Interviewer: Which surface does this minibinder cover on its target, the bacterial addiction module toxin RelE?

The target sequence is: MYQIKLTAQAKKELKKIKLLHQKAIDAVFEDLKENPRLGKPLTRELTGKYSYKIGVYRLIYSINAKDKIIFILTAGHRLTIYK

The starting binder, 75 residues long, is: MERQFQRLQRLLAAIIPPGDARFIVNALREAPGAGAKKRGRRFLAVMREAAENTPRSPARDQALRLIATLTRELQ

Modelled complex:
């Protein structure tokens, strides 16, 4: 089973999000531990990373299959992540 | 099952901000795929905690009963 690790940026972004939404995002982290490839693979400058949508939020993450680690790189409002 | 999701959203919107009710019920709707039952139960647990933290009301009690029913159906 994979471990979830958050970058300093992702931790900071999650602290700005209201508690109910944080708890829903935590539920997604649990699903990713069991199936890391639930997200959509990204392209261009984000090739090798994945995106997962939950409501108005988008998680950007990478997978280290060797060490079984999912790095949450950003966790913010999906409209602002790509603007 | 969509009727039950709509009822849950209405009940939650009476006790928590309507945007939050829409957010969390939409997360449950979007749960198809591998592990969907377990993810659905996790979202229902989030809803249960949110409802339990509100003042007692008929809407709260109805929401908690519906959450329990849906949780049982996803086992």
């Amino acid at each position: 089973m994979y471990q979830i690790k958050l970058t300093a940026q992702a931790k900071k972004e999650l602290k700005k999000i209201k508690l109910l939404h944080q708890k829903a995002i935590d539920a997604v982290f649990e699903d990713l531990k069991e199936n890391p490839r639930l997200g959509k693979p990204l392209t261009r400058e984000l090739t090798g990373k994945y995106s997962y949508k939950i409501g108005v939020y988008r998680l950007i993450y990478s997978i280290n299959a060797k060490d079984k680690i999912i790095f949450i790189l950003t966790a913010g409002h999906r409209l602002t992540i790509y603007k | 099952m969509e009727r039950q999701f709509q009822r849950l959203q209405r009940l939650l919107a009476a006790i928590i901000p309507p945007g939050d009710a829409r957010f969390i019920v939409n997360a449950l709707r979007e749960a198809p795929g591998a592990g969907a039952k377990k993810r659905g139960r996790r979202f229902l647990a989030v809803m249960r905690e949110a409802a339990e933290n509100t003042p007692r009301s008929p809407a709260r009690d109805q929401a908690l009963r519906l959450i329990a029913t849906l949780t049982r159906e996803l086992q």

Designer: It lies along a target helix and the neighboring strands and loops. The target offers K18 and K23 toward one end, acidic E30, D31 and E34 toward the other, and nonpolar A24, A27, V28 and I54 between them. The binder meets this surface with its second and third helices. All the structures and binding outcomes here come from computation, and none from measurement. Each design is compared with the baseline, the best design so far.

Interviewer: What happens with G35R and R42I together in the binder?

Designer: That design is predicted to bind far more weakly. Binder R42, on helix 3, rests against target A27 and E30 and forms salt bridges with D31 and E34, while G35, in a binder loop, has no lasting contact. The new design has no reliable placement on the target. Losing the charge pairing is a plausible cause, but the changes aren't separated.

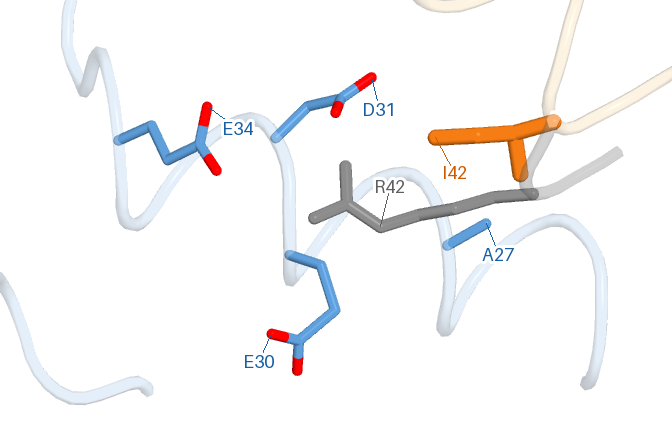
Binder R42I beside target A27, E30, D31 and E34, with the old side chain gray, the new one orange and target residues blue. Only one of the repeated predictions is pictured each time, with dashes for its possible hydrogen bonds; only those that persist from model to model count as bonds in the text.

Interviewer: And I24L, on helix 2?

Designer: Predicted binding is about the same. The isoleucine grazes target A24, whereas the leucine leans on target L20. This looks like an even trade of nonpolar contacts, and the starting design remains the baseline.

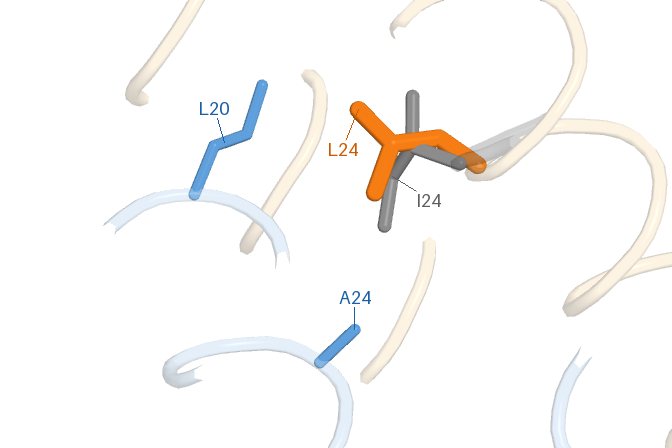
Binder I24L with target L20 and A24.

Interviewer: What about D20L, on the same helix?

Designer: It is predicted to bind much worse. Binder D20 sits against target K18 and L20, making a salt bridge with K18 and a hydrogen bond to H21. A leucine side chain can make neither polar interaction, which may be why no dependable bound arrangement emerges.

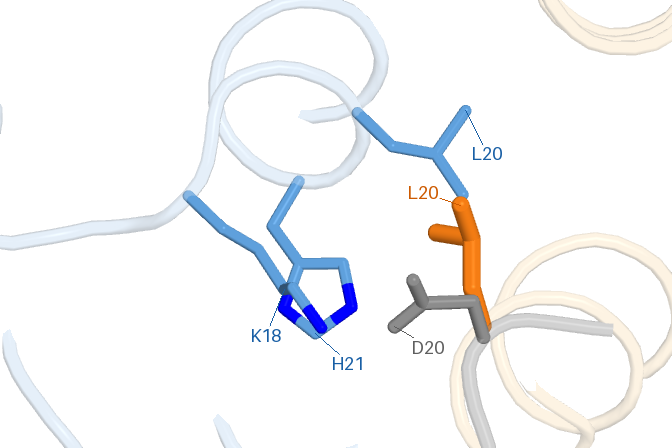
Binder D20L, laid onto the baseline's pose, with target K18, L20 and H21.

Interviewer: How does G19D fare, right next door?

Designer: It makes no real difference to predicted binding, so it isn't kept. Neither glycine nor aspartate holds a contact with the target from this position, so the added charge apparently finds no partner.

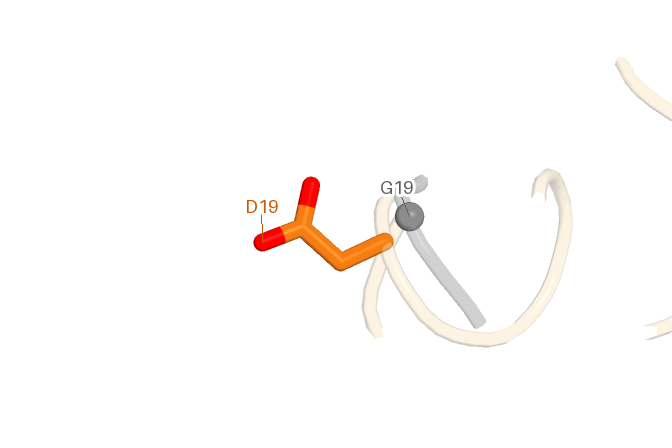
Binder G19D, with no target residue near enough to draw.

Interviewer: What does R42M do?

Designer: The design is predicted to bind more weakly. Methionine still lies against target A27 and E30, but the salt bridges to D31 and E34 are gone. That suggests arginine's positive tip contributes something beyond the packing of its long stem.

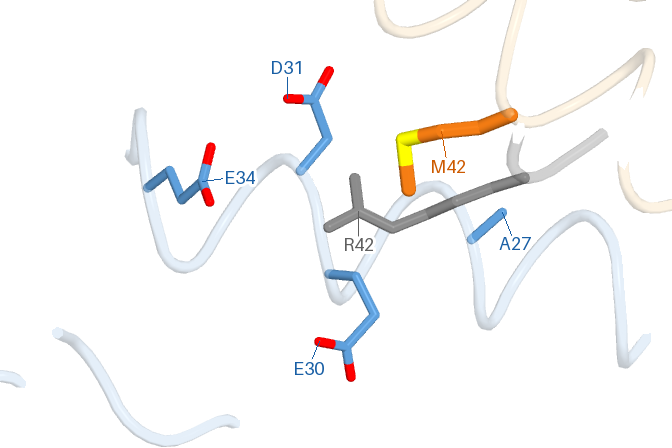
Binder R42M with target A27, E30, D31 and E34.

Interviewer: And D20G?

Designer: Far weaker binding is predicted. Glycine removes the side chain that engages target K18, L20 and H21, and the binder has no convincing position on the target. Glycine can also loosen a helix, but since leucine fares similarly, the missing polar contacts are the simpler explanation.

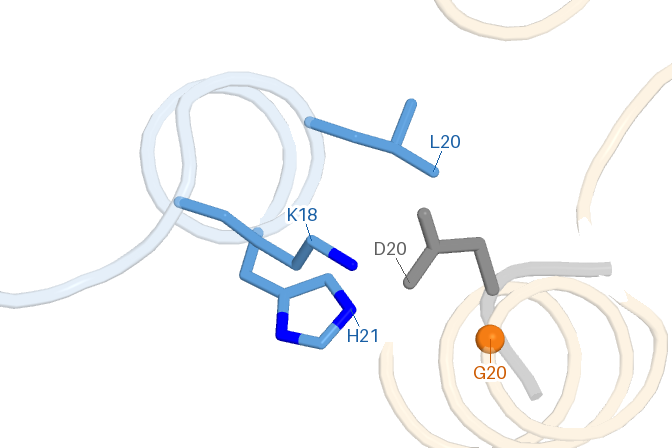
Binder D20G, superimposed on the baseline's pose, with target K18, L20 and H21.

Interviewer: Suppose D20W comes with F43L.

Designer: The pair is predicted to bind far worse. Aspartate's links to target K18 and H21 are removed, as is the binder's F43 ring on helix 3, which covers target A24, A27, V28 and I54. There is no trustworthy pose from which to read new contacts. Other replacements of D20 do comparable damage alone, so the effect of F43L remains unknown.

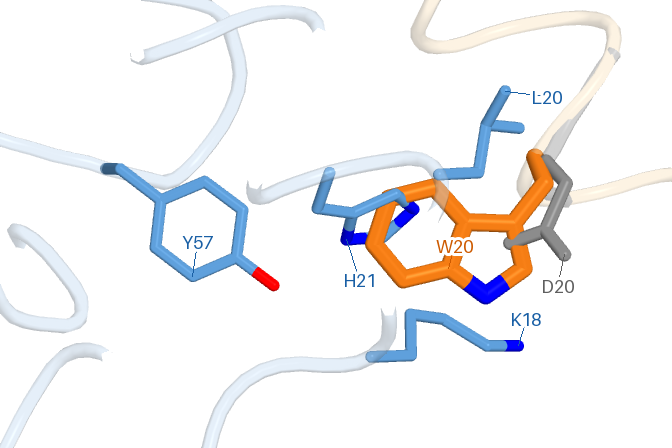
Binder D20W, laid onto the baseline's pose, with target K18, L20, H21 and Y57.

Interviewer: What about A27L, on the binder's second helix?

Designer: This design is predicted to bind more tightly and becomes the baseline. The alanine only brushes target I54, while leucine reaches far enough to settle against it. The longer side chain probably buries more of that nonpolar strand residue.

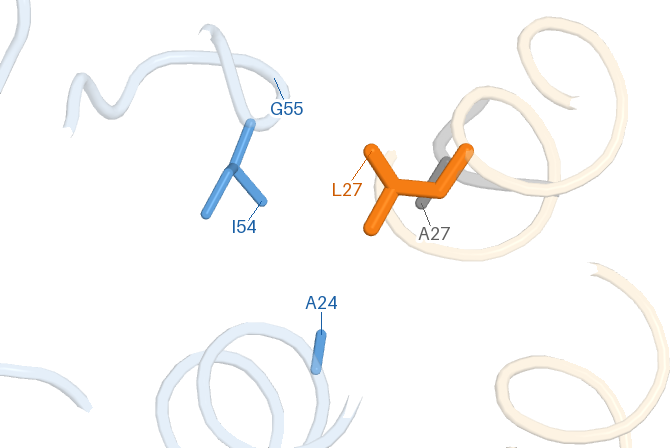
Binder A27L with target A24, I54 and G55.

Interviewer: With L27 in place, how does the binder's E30D fare?

Designer: It is predicted to bind about equally well, and isn't carried forward. In the baseline, this helix 2 glutamate forms a salt bridge with target K53, and the shorter aspartate keeps no regular contact. That particular bridge seems to be worth little.

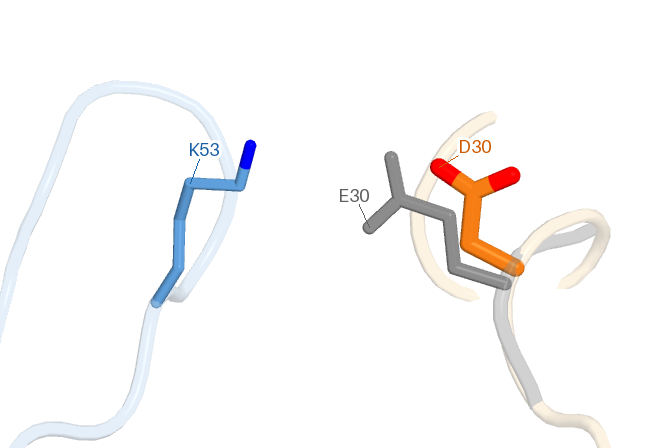
Binder E30D with target K53.

Interviewer: And E49W combined with P58S?

Designer: Together they are predicted to bind better, so both join the baseline. Binder E49, on helix 3, touches target K23 and pairs with its charge. Tryptophan gives up the salt bridge but spreads across target L19, L20 and K23, where leucines and a lysine stem suit a broad ring. Binder position 58, on helix 4, has no persistent contact before or after. The tryptophan is the more visible explanation, though no design isolates it.

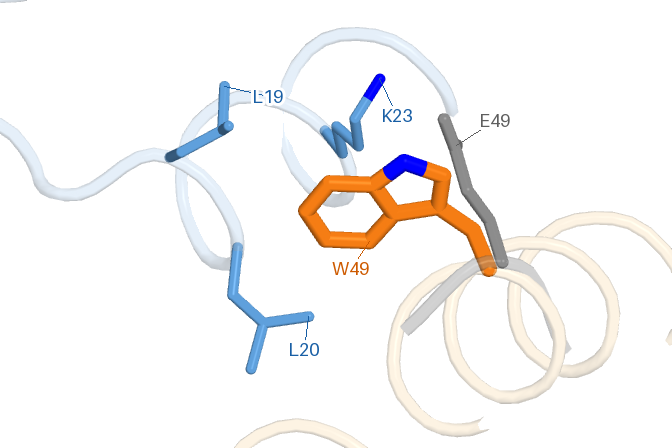
Binder E49W with target L19, L20 and K23.

Interviewer: What comes of R39Y, on helix 3?

Designer: Predicted binding stays level, and the baseline keeps its arginine. R39 lies against target D31 and forms a salt bridge with it. Tyrosine loses the bridge but touches both D31 and target L38, so the added packing may offset the lost charge.

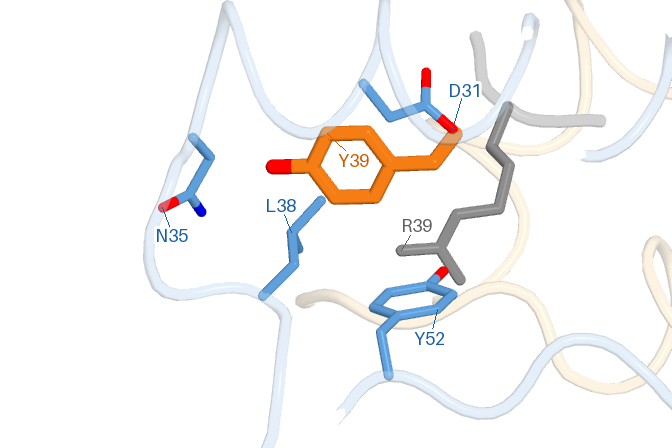
Binder R39Y with target D31, N35, L38 and Y52.

Interviewer: How about P32V, on helix 2?

Designer: Tighter binding is predicted, making this the new baseline. Neither proline nor valine makes a sustained contact with the target. Elsewhere, binder F43 picks up packing against target A24, while binder F23 loses its contact with target I54. Replacing proline might let the helix settle differently, but the contacts don't explain the gain.

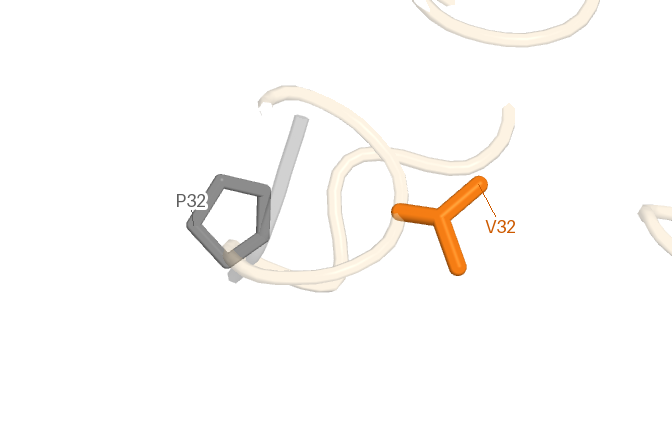
Binder P32V, with the old binder laid onto the new pose and no target residue near enough to draw.

Interviewer: What happens with F23T and R39N?

Designer: That design is predicted to bind much more weakly. Binder F23, on helix 2, nestles against target H21, A24 and Y57, whereas threonine meets I54 and G55 instead. In this baseline, binder R39 has a salt bridge to target D31 and a hydrogen bond to Y52. Asparagine loses those, though it touches and hydrogen-bonds to D31. Binder R42 also slips off target A27, and binder F43 off target A24. The disturbance seems to spread, and neither change can be blamed alone.

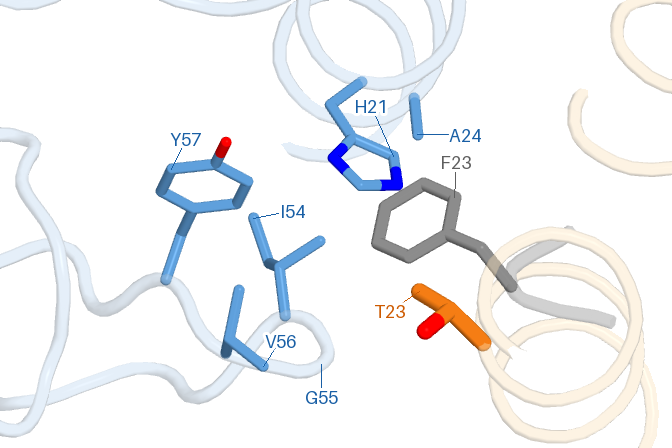
Binder F23T with target H21, A24, I54, G55, V56 and Y57.

Interviewer: And D20K?

Designer: It is predicted to bind worse. Lysine keeps the packing against target K18 and L20, but loses the salt bridge and the hydrogen bond to H21, and brings a like charge near K18. Still, this design retains a defined pose, unlike those with leucine or glycine here. Its baseline is different, so that doesn't show that lysine is the better substitute.

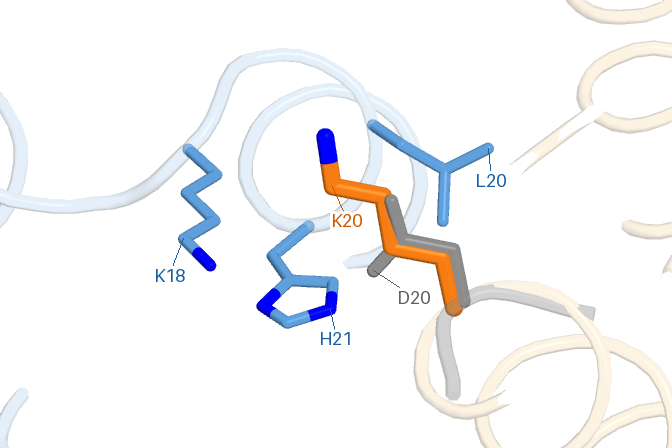
Binder D20K with target K18, L20 and H21.

Interviewer: What about F23I with K38F?

Designer: The prediction is for far weaker binding. Isoleucine touches target V56 in place of the ring's partners, H21, A24 and Y57. On helix 3, binder K38 loses its salt bridge to target E34, and the phenylalanine replacing it finds no stable partner. Both designs that replace F23 suggest its flat ring fits better than a smaller, branched side chain, but each carries another change.

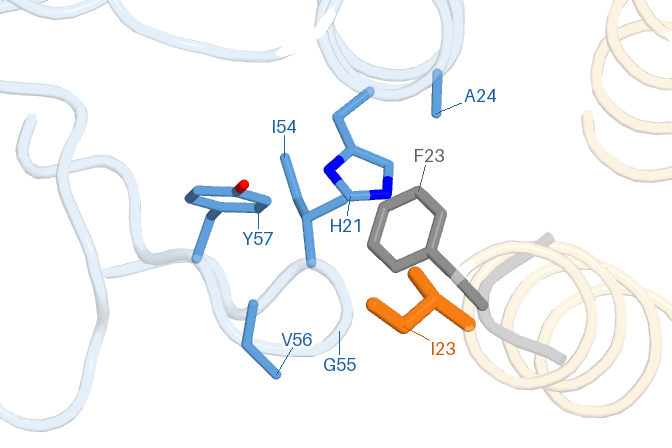
Binder F23I with target H21, A24, I54, G55, V56 and Y57.

Interviewer: How do R39V and R42F fare together?

Designer: The design is predicted to bind far worse. Valine still touches target D31, and phenylalanine rests on target A27 and E30, but the salt bridges to D31 and E34 and the hydrogen bond to Y52 disappear. Nonpolar groups probably leave these acids partly covered without a countercharge, which agrees with the result for R42M.

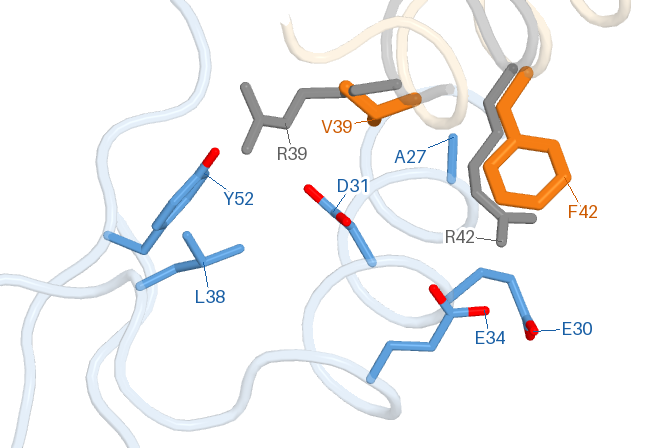
Binder R42F and R39V with target A27, E30, D31, E34, L38 and Y52.

Interviewer: Which design comes out best overall?

Designer: The one carrying A27L, P32V, E49W and P58S. It is predicted to bind far more tightly than the starting design, and its interface is modelled with confidence.

Its sequence is: MERQFQRLQRLLAAIIPPGDARFIVNLLREAVGAGAKKRGRRFLAVMRWAAENTPRSSARDQALRLIATLTRELQ

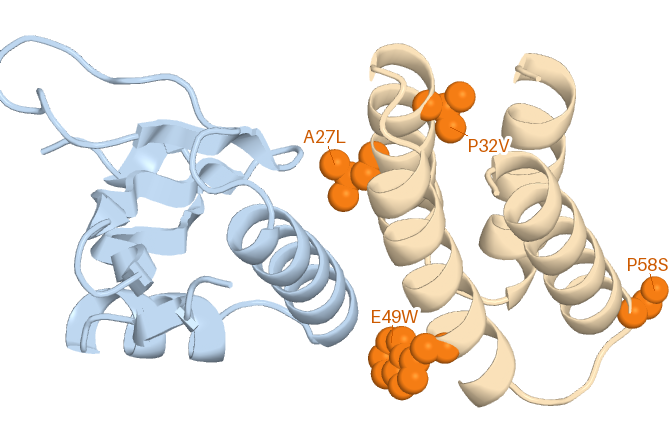
The whole final complex, with the target pale blue, the binder pale orange and the side chains that differ from the start as orange spheres.

Interviewer: So what does this target want from a binder?

Designer: The predictions favor matched charges flanking a nonpolar center. At one end, they favor aspartate at binder position 20, facing target K18 and H21. At the other, they favor arginine at binder position 42, facing target D31 and E34. Binder K38 and R39 join it on that acidic patch, although tyrosine does about as well at 39.

In the center, the favored design keeps binder F23 against target H21, A24 and Y57, and binder F43 against target A24, A27 and V28, though neither ring is tested alone. Leucine at binder position 27 reaches target I54. Beside these, binder V46 rests on target K23 and binder W49 covers target L19, L20 and K23, with the caution that W49 arrives together with S58. Valine is also preferred to proline at binder position 32, for reasons that remain unclear.

The predictions argue against removing or reversing the charge at binder position 20, putting a nonpolar side chain at 42, and combinations that shrink the ring at 23. They show no gain from a charge without a partner, as in G19D, or from the like-for-like swap of I24L.